Engineer: What stands out on this target is a phenylalanine near the start of its chain, a large aromatic side chain open to a partner. The target is a bacterial metalloregulator, a transcription factor of the ArsR/SmtB family, and the binder is an 86-residue minibinder. These are the two chains.

Target: MKDAVRLFKALGDPTRLRIVKLLERGELCVCQLTAALGMGQSRISRHLAVLKDAGLIEDRREGKWVHYRLRRRDAARAICSCYAGLDDDDAVRTDQRAARNARPLAPCPGHAHKPQL

Starting binder: DIIDIMVIAGKALAKSKKAQELLKKAENEKDDEKKYEIVVEIIEKYGGKGSEAGKKLLKVLKSLKNHYEYFNIFLKFLIALMNLYS

Modelled complex:
């Protein structure tokens, strides 16, 4: 029960809500989330860690890529509906499309393999 | 897992139009302490009475007493879950 305050505190962050909304249509890697949100990968990775600890998302390995997905789509839909302005925002729909189209050429930072430079 | 408990409770609440009306009315209450006590009573009656999930949800509510900012986020989330299943 000590985790209840932590969970609902985590749900109060606008960036984390945008991440949940982006994942509603399918799994994404950190690079796709970075492209959609315009934030650094380290910041996105920290938000993903908080969401994973809260039980809202999980990771899935596909070769060298780490994908993040919603653990419970019904919970995610309910969370997004609490912030109804996000559901009908054309910018959010554009972000989702941009995230989908931004497939990385190399594994994202949340993967065990280091990116090549 | 707290989210799994809340999903179960949302489904239970969605089965009762009375619970839905009472929760939506309680959300309009401006006094957070009064709102909290009303919601506890509603969940006791409609939120999976006698089930392990209902008991665990009431423990979640107890941990949110005097954390009314987070209690209000909890309530919004619970109502949204209830609406999803109604």
């Amino acid at each position: 029960m000590k985790d209840a305050v932590r969970l609902f505190k985590a749900l109060g962050d606008p960036t984390r809500l945008r991440i949940v909304k982006l994942l509603e249509r399918g799994e994404l890697c950190v690079c796709q989330l970075t492209a959609a949100l315009g934030m650094g990968q380290s910041r996105i990775s920290r938000h993903l860690a908080v969401l994973k600890d809260a039980g809202l998302i999980e990771d899935r390995r596909e070769g060298k890529w780490v994908h993040y997905r919603l653990r419970r789509r019904d919970a995610a839909r309910a969370i997004c509906s609490c912030y109804a302005g996000l559901d009908d925002d054309d910018a959010v729909r554009t972000d989702q499309r941009a995230a989908r189209n931004a497939r990385p050429l190399a594994p994202c930072p949340g993967h065990a393999h280091k990116p090549q430079l | 897992d707290i989210i799994d408990i809340m999903v179960i409770a949302g489904k239970a609440l969605a089965k009762s139009k009375k619970a839905q009306e009472l929760l939506k009315k309680a959300e309009n209450e401006k006094d957070d302490e009064k709102k909290y006590e009303i919601v506890v009573e509603i969940i006791e009656k409609y939120g999976g009475k006698g089930s392990e999930a209902g008991k665990k949800l009431l423990k979640v509510l107890k941990s949110l007493k005097n954390h009314y900012e987070y209690f209000n986020i909890f309530l919004k989330f619970l109502i949204a879950l209830m609406n999803l299943y109604s």

Analyst: That phenylalanine is F8. Everything said here about structure or outcome is a computer model's prediction, and nothing has been measured in a laboratory. In the starting model, the binder's M6, L64, Y70, I73 and F74 all gather on F8. Around it, the binder's I3 meets the target's L7 and L56, its D1 and D4 form salt bridges with the target's arginines, and its last helix runs along the target's A75, A78 and I79.

Engineer: Begin on that last helix, with F to L at position 77 and A to L at position 80. F77 touches the target's A75, A78 and I79, and A80 touches A78. What does this mutant do?

Analyst: Predicted affinity is lower, so the starting design stays the best design so far. Both new leucines now sit against the target's C82 instead. One likely reason is that leucine, smaller than phenylalanine and not aromatic, covers less of the nonpolar surface, though the two mutations can't be separated.

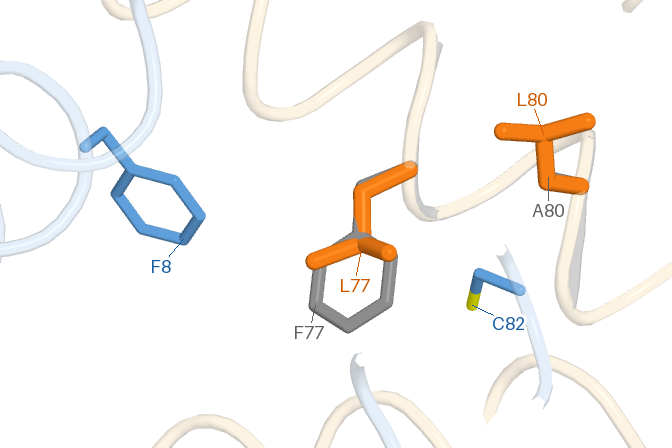
Close-up of F77L and A80L with the target's F8 and C82, the old side chains in gray, the new ones in orange and the target's residues in blue. In every panel, a dashed line is a polar contact in that particular model; the text goes by what most predictions agree on, which may be fewer bonds.

Engineer: Next, L to I at position 64 and Y to A at position 85. L64 lies on the target's A4, V5 and F8, while Y85 packs on D74 and hydrogen-bonds to it.

Analyst: Computed binding is about level, and nothing is carried forward. I64 keeps only F8, and A85 has no lasting contact. Elsewhere the binder's V60 picks up F8 and its F77 picks up L11, so new nonpolar contacts may be making up for the lost ones.

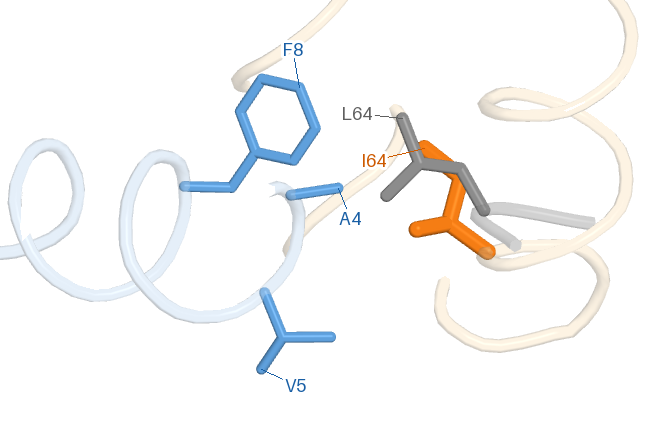
Close-up of L64I beside the target's A4, V5 and F8.

Engineer: Then D to E at position 4, with L to M at position 64. D4 holds salt bridges to the target's R71 and R72, and L64 has the contacts you just described.

Analyst: This one goes down in computed binding, and the starting design remains the reference. E4 has no steady partner, M64 holds F8 alone, and the binder's H67 comes off V5. Lost charge pairing and lost nonpolar contact could each contribute; the mutant doesn't say which matters.

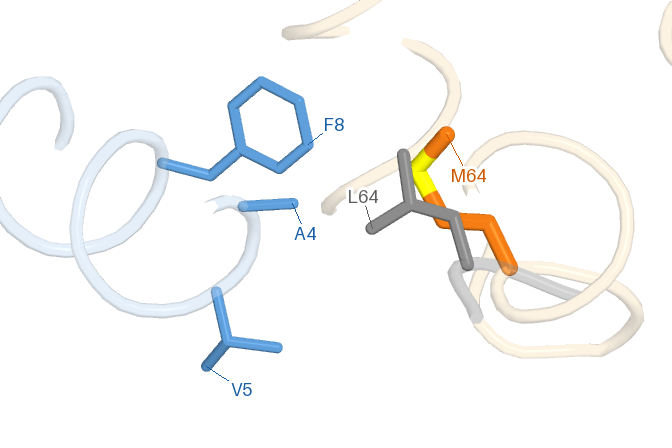
Close-up of L64M beside the target's A4, V5 and F8.

Engineer: Back to the last helix: F to M at position 74, where the phenylalanine rests on the target's F8, and A to G at position 80, where the alanine meets A78.

Analyst: Predicted affinity is higher, and both mutations are carried forward in the new best design so far. M74 still covers F8, and G80 makes only light contact with A78, S81 and C82. The contacts don't explain the gain, since D4 loses R71 and L64 loses A4 and V5.

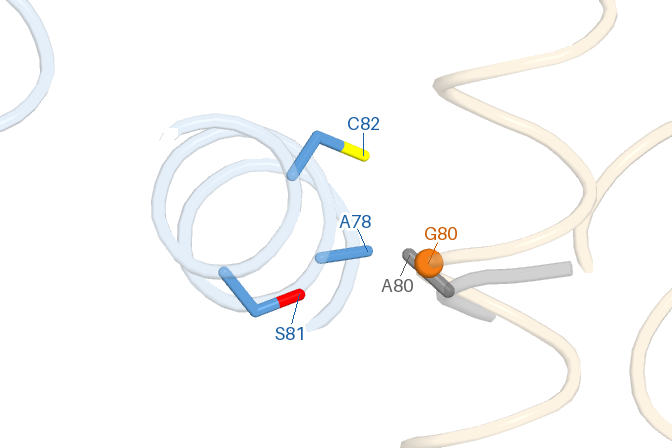
Close-up of A80G near the target's A78, S81 and C82.

Engineer: A four-part mutant follows: I to T at position 3, S to N at position 63, I to E at position 73 and F to I at position 77. I3 touches the target's L7 and L56, S63 touches M1, I73 touches F8 and L11, and F77 now spans L11, A75, A78 and I79.

Analyst: Computed binding goes down by a large margin, and the best design so far is kept. The model no longer settles on a way for the two proteins to dock, so there are no new contacts to read. Putting polar threonine where I3 meets nonpolar residues may hurt, but four mutations came together and none can be singled out.

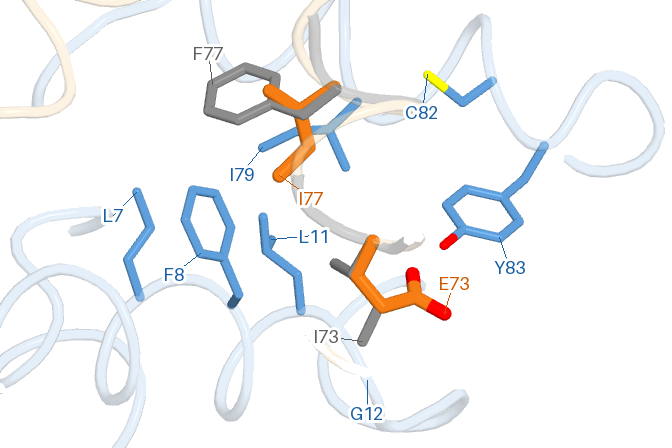
Close-up of F77I and I73E, laid onto the earlier design's pose, with the target's L7, F8, L11, G12, I79, C82 and Y83.

Engineer: What about V to W at position 7 and Y to I at position 70? V7 packs against the target's R72, and Y70 covers V5, F8 and K9.

Analyst: Predicted affinity is lower, and neither mutation is kept. W7 leaves R72 for D74, A75 and A78, while I70 keeps only K9. The binder's L64 also loses F8. Losing the tyrosine's aromatic ring beside F8 is a plausible cost, though the tryptophan may share the blame.

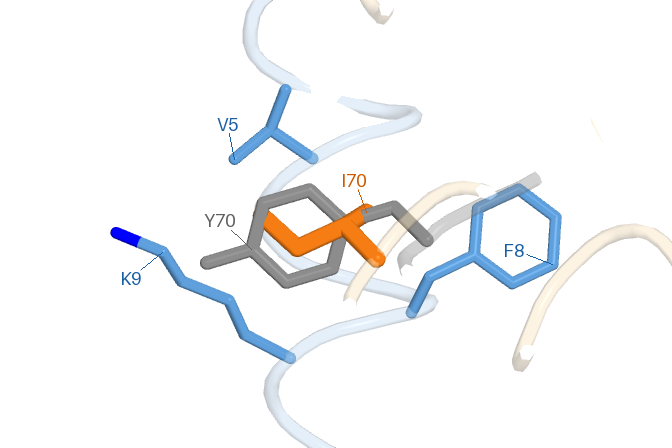
Close-up of Y70I with the target's V5, F8 and K9.

Engineer: The same tyrosine again, this time Y to L at position 70, together with I to N at position 3, where the isoleucine touches the target's L7 and L56.

Analyst: The drop in computed binding is large, and the best design so far stands. Again the model finds no dependable docking. Asparagine is polar and a poor match for L7 and L56, which probably contributes, but the change at position 70 can't be excluded.

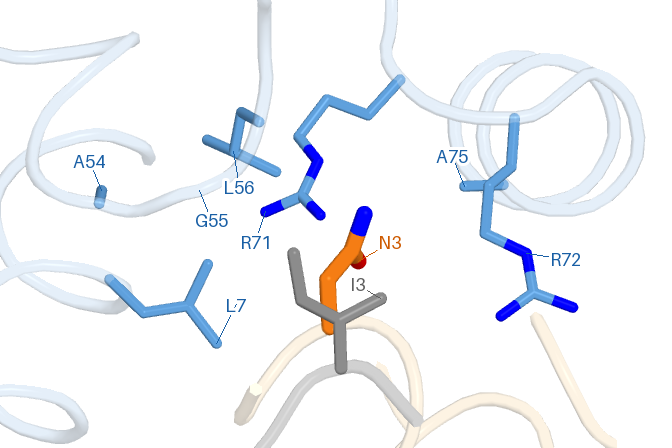
Close-up of I3N with the target's L7, A54, G55, L56, R71, R72 and A75.

Engineer: Now V to A at position 60, where the valine lightly touches the target's A4 and F8, and F to N at position 77, where the phenylalanine covers L11, A75, A78 and I79.

Analyst: Down again in predicted affinity, with no change to the best design so far. N77 hydrogen-bonds to the target's Y83 and also packs on Y83 and F8, but it gives up all four of the old contacts. A hydrogen bond probably doesn't repay that much lost nonpolar cover. A60 keeps a faint touch on A4.

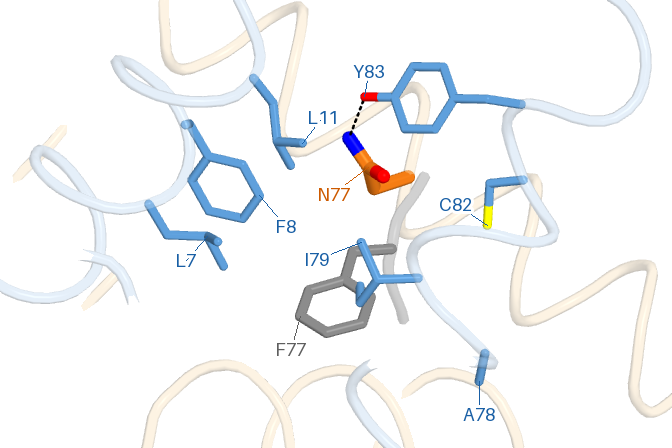
Close-up of F77N with the target's L7, F8, L11, A78, I79, C82 and Y83.

Engineer: Another four-part mutant: V to K at position 7, M to Y at position 74, G to Y at position 80 and Y to K at position 85. The old residues touch, in turn, the target's R72, its F8, the A78, S81 and C82 stretch (lightly), and D74 through a hydrogen bond.

Analyst: Computed binding falls sharply, and all four are dropped. K7 sits close to R72, positive beside positive, which likely repels. Y74 stays on F8 and Y80 packs on A78, but K85 finds no steady contact, and the neighbouring L81 and L84 let go of the target's A78, D74 and R77. How much each mutation costs is unknown.

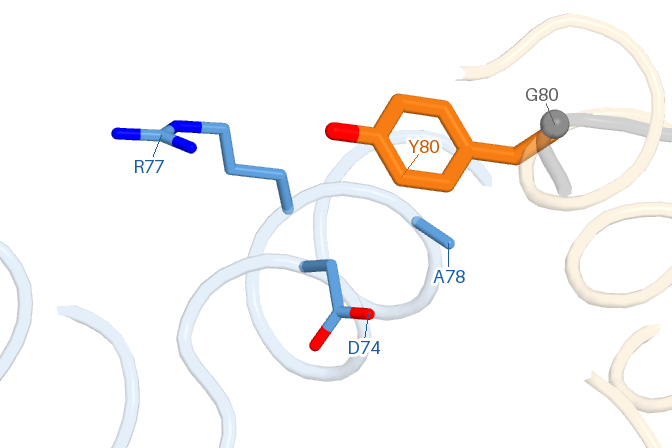
Close-up of G80Y, with the old binder laid onto the new pose, near the target's D74, R77 and A78.

Engineer: Next come E to K at position 44, L to I at position 78, L to F at position 81 and L to I at position 84. E44 and L78 have no steady contact with the target; L81 packs on its A78, and L84 on its D74 and R77.

Analyst: Predicted affinity is far lower, and the best design so far is unchanged. No reliable docked arrangement comes out, so the contacts can't show which of the four is responsible.

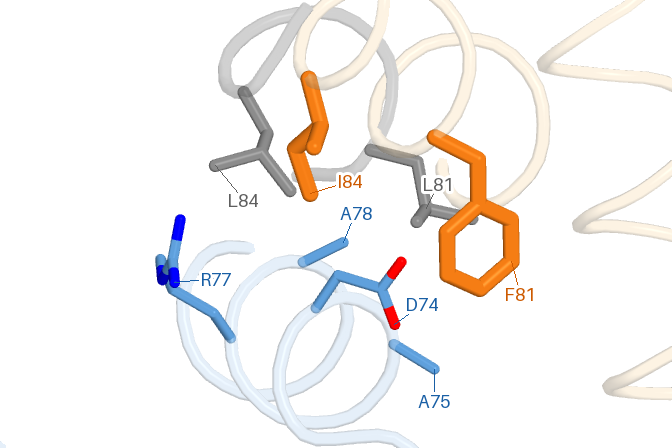
Close-up of L81F and L84I with the target's D74, A75, R77 and A78.

Engineer: Position 3 returns, as I to E, alongside V to A at position 7. I3 meets the target's L7 and L56, and V7 meets R72.

Analyst: A large loss in computed binding, and neither is carried forward. The docking is lost once more. A negative charge facing nonpolar L7 and L56 is a likely cause, with V7 to alanine as a possible second one.

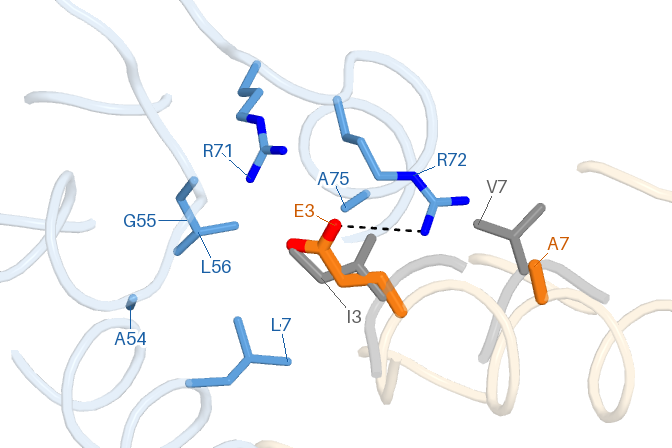
Close-up of I3E and V7A with the target's L7, A54, G55, L56, R71, R72 and A75.

Engineer: And I to E at position 3 with a different companion, S to M at position 63, where the serine touches the target's M1?

Analyst: Computed binding is much lower here too, and the best design so far holds. There is no trustworthy pose to describe. The same result with a different partner strengthens the case against glutamate at position 3, without isolating it.

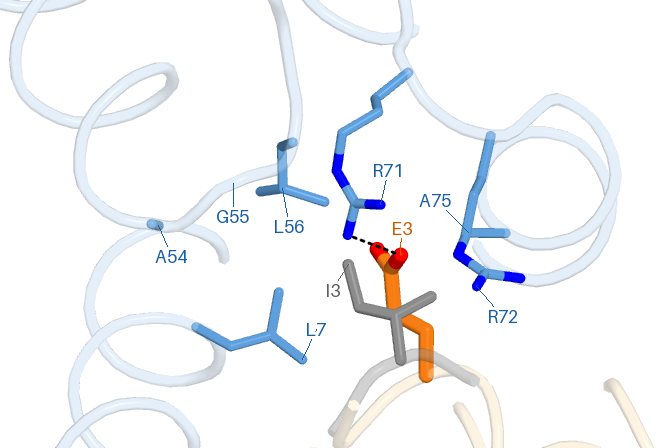
Close-up of I3E with the target's L7, A54, G55, L56, R71, R72 and A75.

Engineer: Some gentler swaps, then: S to T at position 63, Y to F at position 70, M to I at position 74 and F to Y at position 77. The old residues touch the target's M1; its V5, F8 and K9; its F8; and its L11, A75, A78 and I79, in that order.

Analyst: Predicted affinity is far lower, and none of them is kept. Y77 reaches L7, F8, I79, C82 and Y83, with a hydrogen bond to Y83. F70 and I74 hold only F8, and T63 just grazes M1. The binder's M6 and L64 both come off F8, so thinner cover there may be part of the cause.

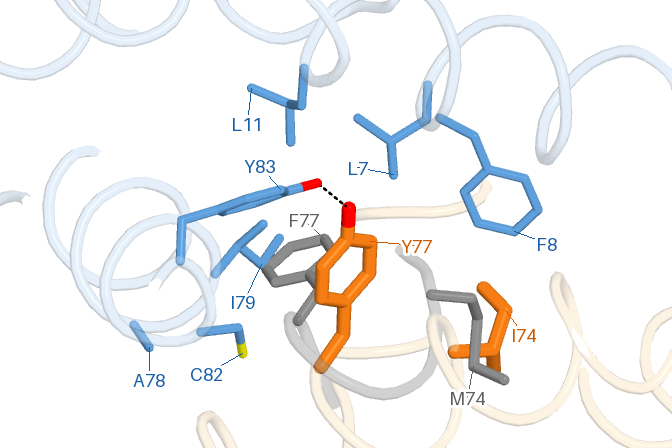
Close-up of F77Y and M74I with the target's L7, F8, L11, A78, I79, C82 and Y83.

Engineer: Consider V to I at position 60 and G back to A at position 80. V60 grazes the target's A4 and F8, and G80 grazes A78, S81 and C82.

Analyst: Computed binding goes down, so glycine stays. I60 touches just what the valine did, and A80 packs on A78 again. Apart from L84 losing the target's R77, the contacts give little explanation.

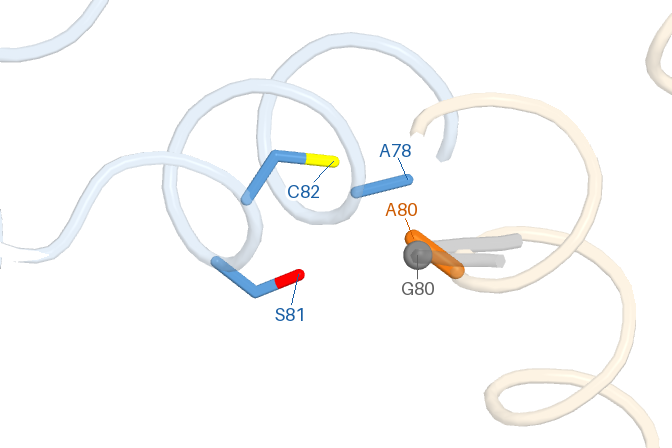
Close-up of G80A with the target's A78, S81 and C82.

Engineer: The same glycine to proline, G to P at position 80, with S to D at position 51, a loop serine that has no steady contact with the target.

Analyst: Lower predicted affinity, and the best design so far remains in place. P80 packs on the target's C82, D51 still touches nothing steadily, and F77 loses A78. Proline tends to disturb a helix, which may be the problem here.

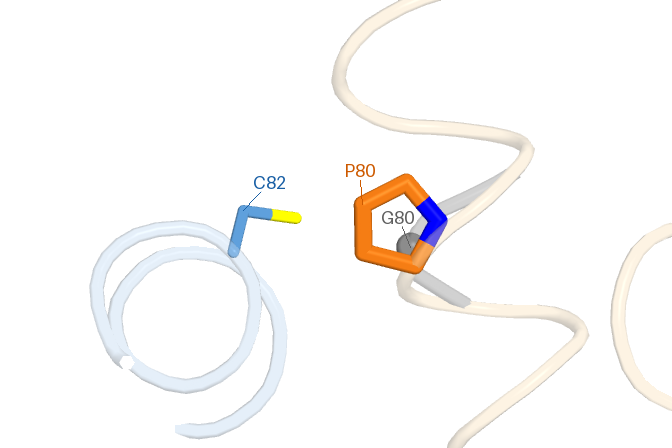
Close-up of G80P, with the old binder laid onto the new pose, near the target's C82.

Engineer: Now I to T at position 2, where the isoleucine packs on the target's A4 and L7, and I to R at position 73, where the isoleucine packs on F8 and L11.

Analyst: Computed binding goes up, and both mutations enter the new best design so far. The side chain of R73 hydrogen-bonds to the backbone of F8 while packing on F8 and G12. T2 keeps A4 and L7 and adds F8. Arginine's long side chain can offer both nonpolar contact and a polar end, a likely advantage here, though threonine may help as well.

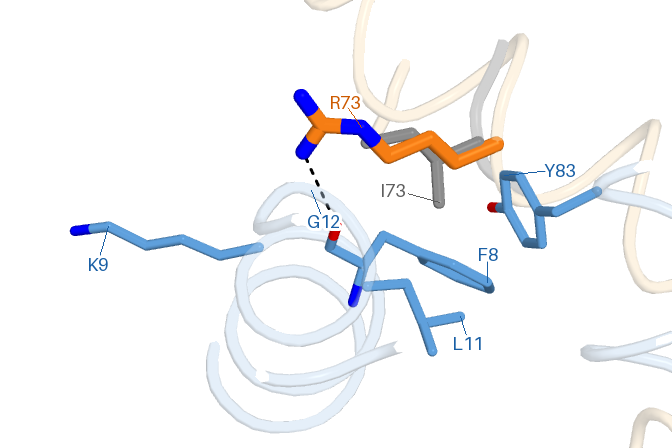
Close-up of I73R with the target's F8, K9, L11, G12 and Y83.

Engineer: D to E at position 4 comes back, paired with K to R at position 76. D4 again bridges both R71 and R72 on the target, and K76 packs on C82 and Y83.

Analyst: Predicted affinity hardly moves, and the best design so far is retained. E4 loses its steady contact and R76 keeps only Y83. The binder's K11 no longer sits close to the like-charged R72, which might offset some of the loss.

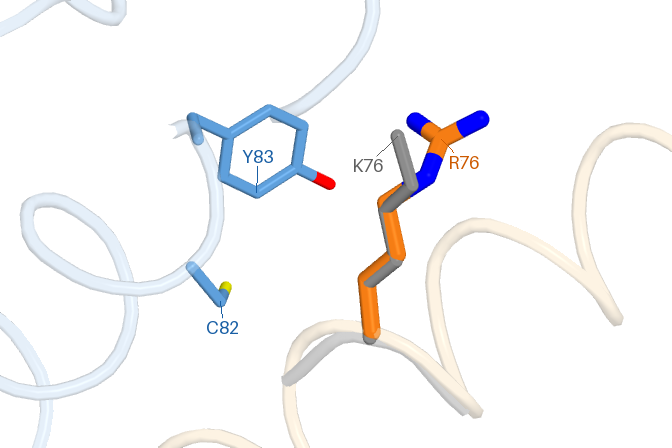
Close-up of K76R with the target's C82 and Y83.

Engineer: What if S becomes E at position 63, while R goes back to I at position 73? S63 packs on the target's M1; R73 has the F8 backbone hydrogen bond and the packing on F8 and G12.

Analyst: Computed binding is essentially unchanged, so neither is carried forward. The side chain of E63 hydrogen-bonds to the backbone of A4 and packs on K2 and A4, while I73 keeps only F8. One hydrogen bond arrives as another leaves, which may be why the result balances.

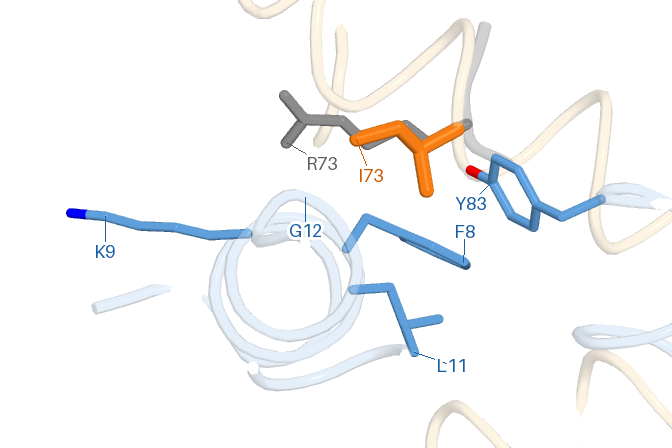
Close-up of R73I with the target's F8, K9, L11, G12 and Y83.

Engineer: Last, D to E at position 4, S to E at position 63, K to R at position 76 and L to V at position 84. The old contacts are R71 and R72 for D4, M1 for S63, C82 and Y83 for K76, and D74 and R77 for L84, all on the target.

Analyst: Predicted affinity is higher, and all four are carried forward. E63 again takes K2 and A4, with its side chain hydrogen-bonded to the backbone of A4. R76 holds C82 and Y83, V84 packs on R77 and A78, and E4 has no steady contact. A negative side chain near positive K2 probably suits this corner, but the gain belongs to the four together.

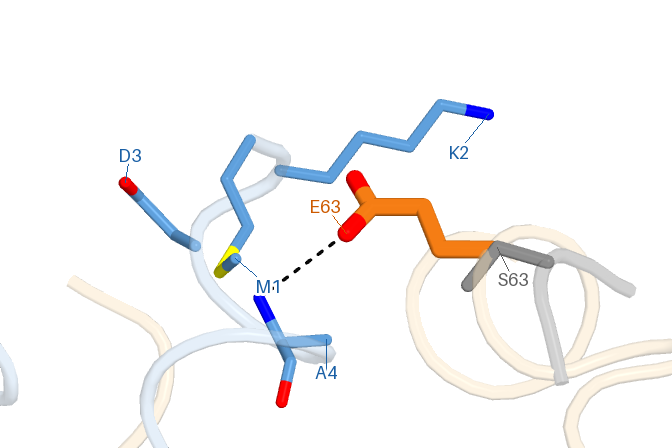
Close-up of S63E with the target's M1, K2, D3 and A4.

Engineer: So which design finishes best, and how does it compare with the start?

Analyst: This last mutant does, with computed binding far above the starting design's. It differs by I2T, D4E, S63E, I73R, F74M, K76R, A80G and L84V.

Final binder: DTIEIMVIAGKALAKSKKAQELLKKAENEKDDEKKYEIVVEIIEKYGGKGSEAGKKLLKVLKELKNHYEYFNRMLRFLIGLMNVYS

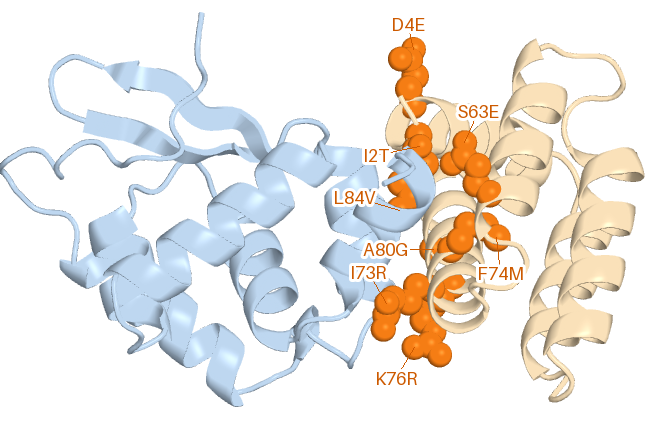
The whole final complex, with the target in pale blue, the binder in pale orange and the side chains that differ from the start as orange spheres.

Engineer: What does this target want from a binder, then?

Analyst: The predictions favor broad nonpolar cover over F8, here from the binder's M6, L64, Y70, M74 and F77. Position 77 favors phenylalanine: leucine, isoleucine, asparagine and tyrosine all appear only in mutants that lose. Tyrosine at position 70 has a similar record against isoleucine, leucine and phenylalanine. Every one of those mutants carried other mutations, so the evidence is consistent but not isolated.

Engineer: And at the edges of the site?

Analyst: Position 3 favors a nonpolar side chain against L7 and L56; threonine, asparagine and glutamate each come with a large predicted loss. Position 7 favors valine, and a lysine there, facing R72, looks worth avoiding. Position 73 suits a long side chain that can pack on F8 and also hydrogen-bond to its backbone, as arginine does, although isoleucine roughly ties when E63 is present. Glutamate at position 63 fits beside K2 and A4.

Engineer: Where is the advice weakest?

Analyst: At positions 4 and 80. Glutamate at position 4 loses the salt bridges, yet appears in a worse, a level and a better mutant, so that pairing seems dispensable in the model. Glycine at position 80 outlasts alanine, tyrosine and proline, always with other mutations present, and its contacts don't show why.